# Design review: a minibinder against GG16720

The target was GG16720, from Arthropoda, possibly a single domain of the protein.

Target sequence: MFDQQVILVKWNEPYQKLASCDSSGIIFVWIKYEGRWSIELINDRNTPVTHFSWSHDGRMALICYQDGFVLVGSVAGQRYWSSMLNLESTITCGIWTPDDQQVYFGTTQGQVIVMDVHGAMVSQVQLSNDVPITSMAWSCEKFKMEEGEEAEPGVTNAGE

Starting binder: MSYDLGIFDADEIEVSEEPFKSEYGDLYVVKGKNKDGSVKTNYVLEVDDDLLNYEYEFLEGAKLLYSDDDQKAYKLKNGNLVLIRKKQ

Folding the sequences together gives this model.
Amino acid sequence: MFDQQVILVKWNEPYQKLASCDSSGIIFVWIKYEGRWSIELINDRNTPVTHFSWSHDGRMALICYQDGFVLVGSVAGQRYWSSMLNLESTITCGIWTPDDQQVYFGTTQGQVIVMDVHGAMVSQVQLSNDVPITSMAWSCEKFKMEEGEEAEPGVTNAGE
Amino acid sequence: MSYDLGIFDADEIEVSEEPFKSEYGDLYVVKGKNKDGSVKTNYVLEVDDDLLNYEYEFLEGAKLLYSDDDQKAYKLKNGNLVLIRKKQ
């Protein structure tokens, strides 16, 4: 029985783990053991969570909070990086790039913010005129994930 | 099967290699260490079935976060987390 209402649940297929987040922002990570769900991790920052997602390889979690704090941690609960984004708008969604090397954030003012896997800001782009971004997805996710399709026109002259 | 006893995020997580024997059961100490030198100490207490619902004195003023037939998670007044669960 949870003390607060559960607002999201996210499955980690590679590691066979389940993340749940309640309305107060408490995150539990669960593992199934001998037919029963056992708590493996608890995270509580006393702030509502606006986004949670596992990286594609399952090794990392992206957590975005209502106050603009963003956190990327390992599946074992170790923090890789965190940052307080001083935005005049709220982060409403996030997504991992297909190669898990960058994260994209959408805002209520129609901006997309890109950060690398180390938490450094890569870019900030206005996609719409103050229309909120509520979800994001890669249109060609399977094709990008195959990774063998990059063309390098100059590679034939390795002495350059 | 549960290998991990971590109950928070941190820059580095250290779990006691051997449990401490207490009057209630096996106690594991979980330390989260951060680069700024701060340390959070949380606890996992593994007990026999009849002690899961025991009214522990150390839980005075604690907030219950989750409960089922096998485990209970609490947040103490000082902010530390305690997970009490049945021995496997």

All structures and binding outcomes described here were computed rather than measured.

## Trial 1: F8W and D9Y

Next to the starting design, the F8W and D9Y variant was predicted to bind better. Binder loop residue Phe8 had only grazed the target. Trp8 settled into a largely hydrophobic pocket including target Leu41, Phe52, Trp54 and Ile63, and hydrogen-bonded to the Ser74 backbone. Binder Tyr9 traded aspartate's salt bridge with target Arg79 for packing against Arg45, Tyr65, Phe69 and Leu71. Burying more surface probably helped, and the variant became the incumbent.

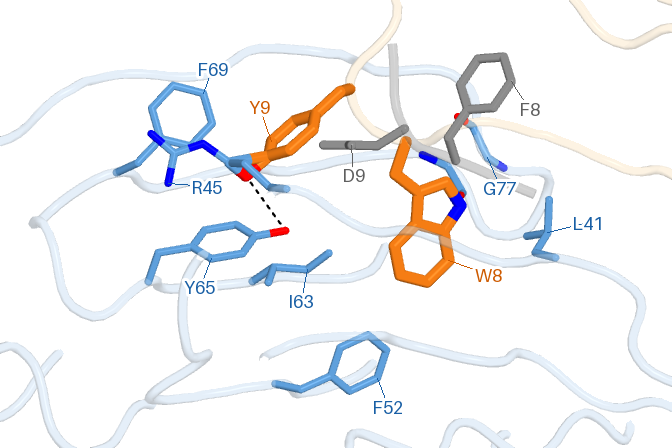
F8W and D9Y near target Leu41, Phe52, Ile63 and Tyr65, with the old binder laid onto the new pose, old side chains gray, new ones orange and target residues blue. The close-ups each come from a single predicted structure, whose polar contacts are dashed; the description keeps to bonds found in a majority of the models.

## Trial 2: L83I and R85I

With L83I and R85I, predicted binding suffered badly. Binder Ile83 kept leucine's contact with target Ile39 and added Ile42. On the same strand, Ile85 touched target Arg36 but could not replace arginine's hydrogen bond to the Ile39 backbone, a possible cause of the drop. Both mutations were discarded.

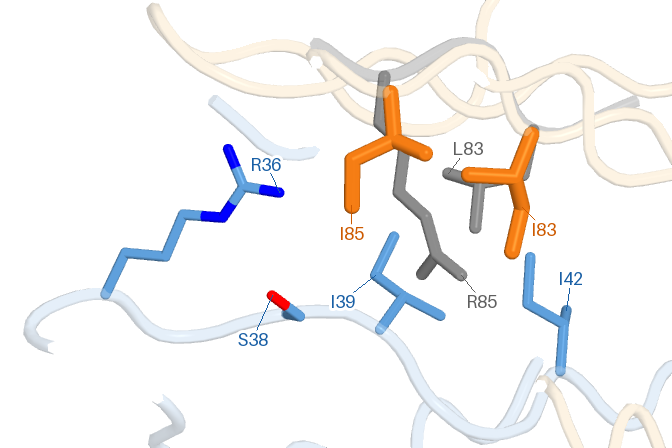
L83I and R85I beside target Arg36, Ile39 and Ile42.

## Trial 3: S67E and D68S

When S67E and D68S were introduced, the computed verdict was impaired binding. Binder Glu67 preserved the backbone hydrogen bond to target Met1, while Ser68 lost aspartate's faint contact there. These small changes explained little, although the binder's distant Trp8 and Tyr9 also lost backbone hydrogen bonds. The incumbent stayed.

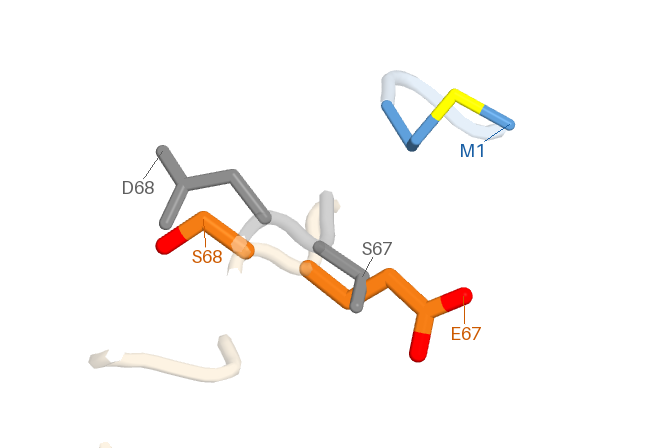
S67E and D68S beside target Met1.

## Trial 4: Y9W and S67T

The model estimated that Y9W and S67T diminished binding. Binder Thr67 kept the backbone bond to target Met1. Trp9 entered the pocket and bonded to the target's Ser74 backbone, while binder Trp8 lost contact with Ile27, Val29 and Leu41. The tryptophans apparently competed for one site, and the variant was dropped.

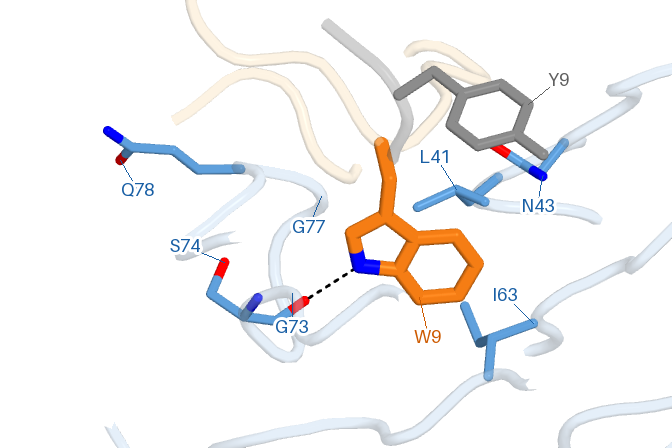
Y9W among target Leu41, Ile63 and Ser74.

## Trial 5: Y9D and L65I

Once Y9D and L65I were in the sequence, predicted affinity was higher. Restoring binder Asp9 gave up tyrosine's aromatic contacts but recovered the salt bridge to target Arg79. Binder strand residue Ile65 kept leucine's backbone bond to target Asp3 and contact with Ile26, and also reached Phe28. Elsewhere, binder Asp4 paired with target Lys17. Charge pairing and broader packing may both have contributed, and this variant became the incumbent.

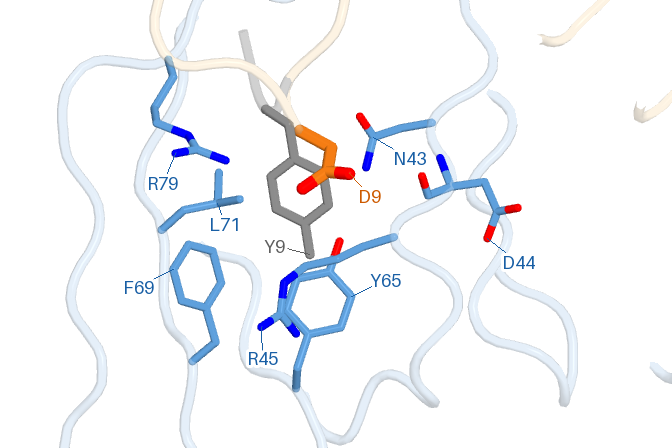
Y9D near target Asn43, Arg45 and Arg79.

## Trial 6: W8F and S67A

The predicted effect of W8F and S67A was much weaker binding. Binder Phe8 remained in the pocket but no longer reached target Phe52 or Trp54, and lacked the ring NH to bond to Ser74. Binder Ala67 lost the backbone bond to target Met1. Either change could have been costly, and neither was kept.

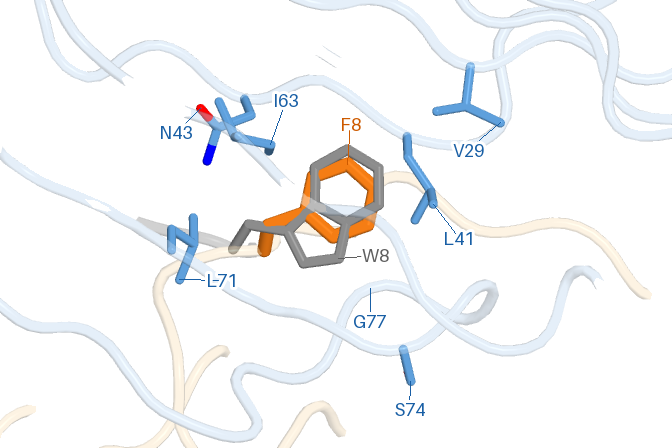
W8F among target Val29, Leu41, Ile63 and Ser74.

## Trial 7: D11A and L81M

Next to the incumbent, the D11A and L81M variant was predicted to bind worse. Binder Met81 retained leucine's contact with target Ile42 and added Asp44. Ala11 could not form a salt bridge to target Arg79, and binder Asp9 lost its own as well. Leaving that arginine without its acidic partners probably hurt, and the incumbent stood.

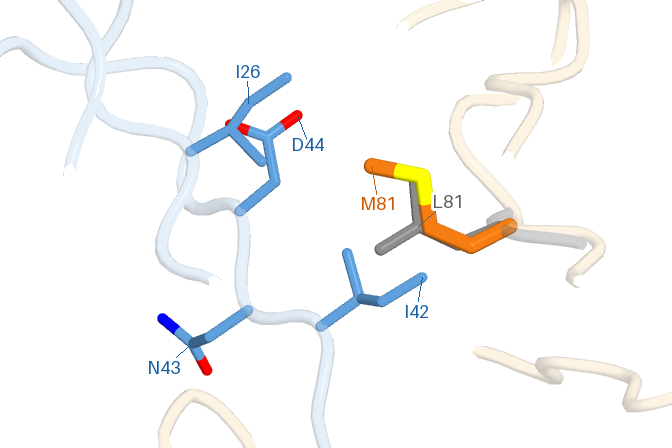
L81M beside target Ile42 and Asp44.

## Trial 8: A10Y and L83M

For A10Y and L83M, modelled binding suffered severely. Binder Tyr10, like alanine, only brushed target Arg79, and Met83 lay against target Ile39 as leucine had. Binder Asp4 lost its hold on target Lys17 and Ala76, but contacts at the mutated positions did not explain the drop. The pair was rejected.

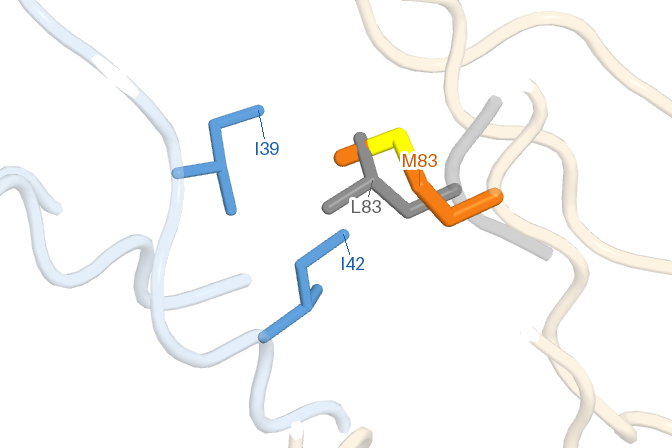
L83M beside target Ile39 and Ile42.

## Trial 9: D68N and D70H

With D68N and D70H introduced, the computed verdict was weaker binding. Binder Asn68 made no lasting contact. In the adjoining loop, His70 stayed against target Arg36 and hydrogen-bonded to the Trp37 backbone, but gave up aspartate's salt bridge to Arg36. That exchange seemed unfavorable, and the incumbent remained.

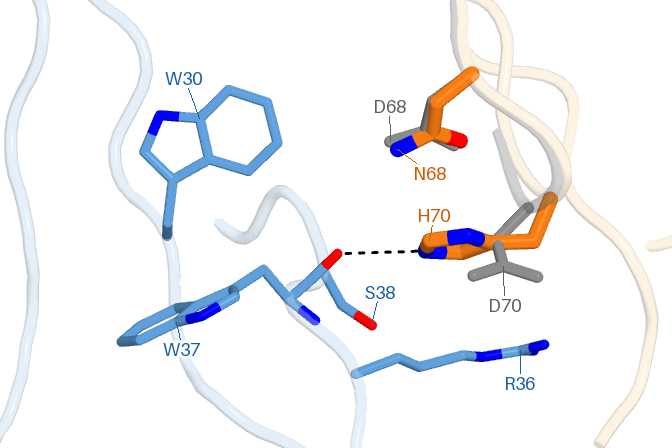
D70H and D68N near target Trp30, Arg36 and Trp37.

## Trial 10: K40A and K75E

The model estimated that K40A and K75E greatly diminished binding. Binder Lys40 had hydrogen-bonded to the backbone of target Asp44, while Lys75 had paired with that residue's charge and bonded to Asn46. The variant could not be placed reliably, so its contacts were unknown. Replacing both lysines and setting an acid opposite Asp44 plausibly caused repulsion. Neither mutation was kept.

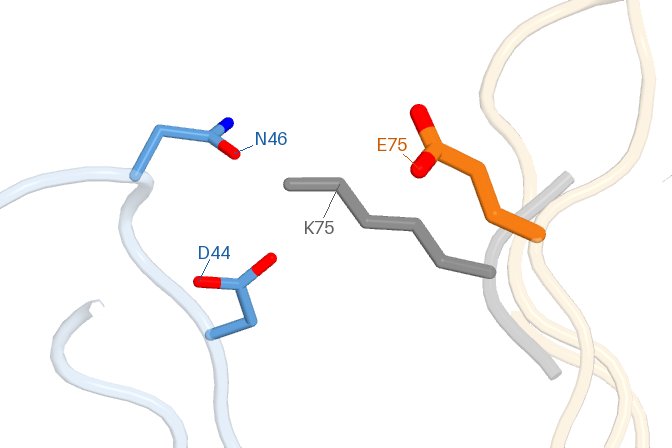
K75E near target Asp44 and Asn46, with the variant laid onto the earlier design's pose.

## Trial 11: Y66F and D68L

Once Y66F and D68L were in place, expected affinity was lower. Binder Phe66 kept tyrosine's packing against target Phe2, Phe28, Trp30 and Ile39 but lost Met1, while Leu68 gained Trp30. Binder Asp4 again lost its salt bridge to target Lys17. The added hydrophobic contact apparently did not offset these losses, and the incumbent held.

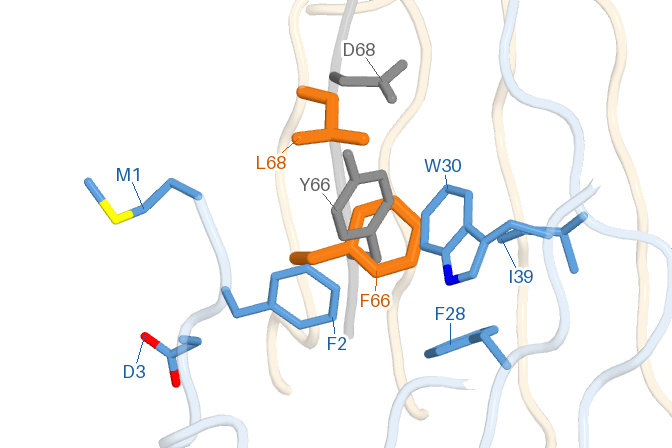
Y66F and D68L near target Met1, Phe2, Phe28 and Trp30.

## Trial 12: A10L and Q71L

The predicted effect of A10L and Q71L was far weaker binding. Binder Leu10 remained marginal to the interface. Leu71 still touched target Ile39, but lacked the amide through which binder Gln71 had bonded to the backbone of Trp37 and Ile39. This strand probably needed a polar partner, and the pair was discarded.

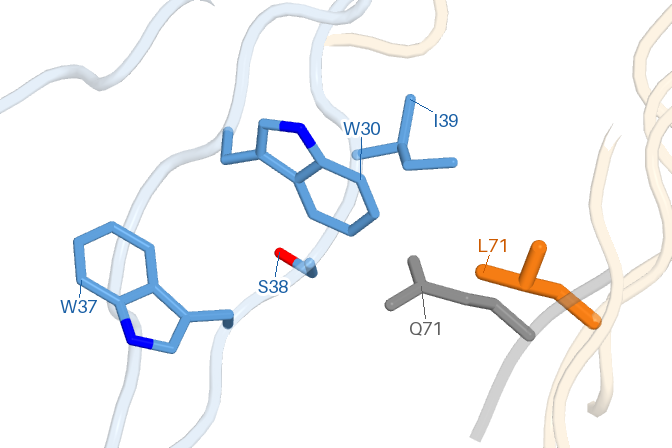
Q71L beside target Trp37, Ser38 and Ile39.

## Trial 13: W8Y and D9W

Next to the incumbent, the W8Y and D9W variant was predicted to bind far worse. Binder Tyr8 touched only target Asn43, while Trp9 took over the pocket and the Ser74 bond, forfeiting the salt bridge to Arg79. As in trial 4, tryptophan at binder position 9 seemed to push the loop out of register. The variant was rejected.

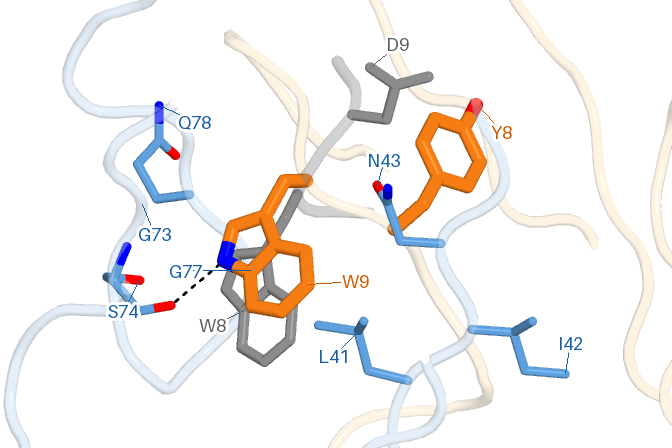
W8Y and D9W near target Leu41, Asn43 and Ser74, with the old binder laid onto the new pose.

## Trial 14: W8P and A10N

With W8P and A10N, computed binding suffered heavily. Binder Pro8 kept only a backbone hydrogen bond to target Arg79, and Asn10 hardly met the target. Vacating the hydrophobic pocket was the likeliest cause, and the incumbent stayed.

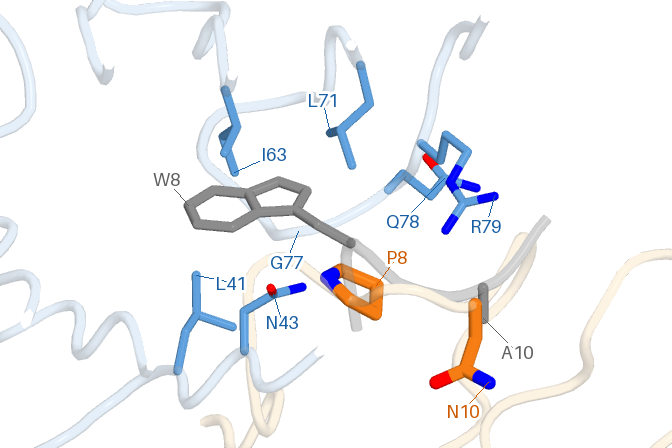
W8P and A10N near target Leu41, Ile63 and Arg79.

## Trial 15: I65S and Q71T

When I65S and Q71T were introduced, the predicted verdict was severely impaired binding. Binder Ser65 kept the backbone bond to target Asp3 but lost Ile26 and Phe28. Thr71, though polar, was apparently too short to make glutamine's bonds to target Trp37 and Ile39. Neither mutation was carried forward.

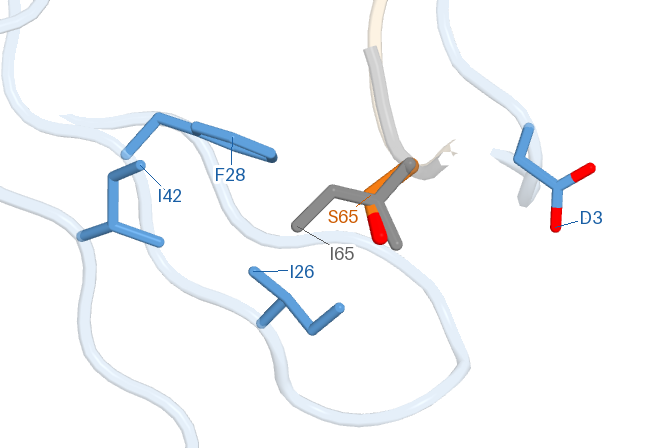
I65S near target Asp3, Ile26 and Phe28.

## The final design

The best design came from trial 5 and differed from the start only by F8W and L65I. It was predicted to bind far better than the start, with a confidently modelled interface.

Final binder: MSYDLGIWDADEIEVSEEPFKSEYGDLYVVKGKNKDGSVKTNYVLEVDDDLLNYEYEFLEGAKLIYSDDDQKAYKLKNGNLVLIRKKQ

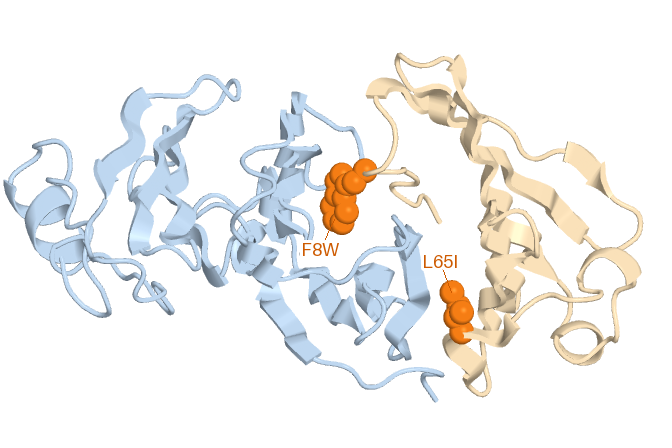
The final complex, with the target pale blue, the binder pale orange and side chains that differ from the start as orange spheres.

## What the target wants

Because mutations came in pairs, these preferences were inferred. The predictions favored tryptophan at binder position 8, filling the pocket around target Leu41, Phe52, Trp54 and Ile63 and bonding to the Ser74 backbone. They also favored binder Ile65 and Tyr66 against the hydrophobic patch around target Ile26, Phe28 and Trp30, and Gln71 and Arg85 as long hydrogen-bond donors to the target strand carrying Ile39.

Around these anchors, the predictions favored complementary charges: binder Asp9 and Asp11 for target Arg79, Asp70 for Arg36, and Lys40 and Lys75 for Asp44. Binder Asp4 paired with target Lys17 in the best design, although even distant mutations often broke that link.

The predictions argued against smaller side chains at binder position 8, tryptophan at 9, serine at 65, leucine or threonine at 71, and an acid facing target Asp44. Larger side chains at binder position 10 added no useful contact.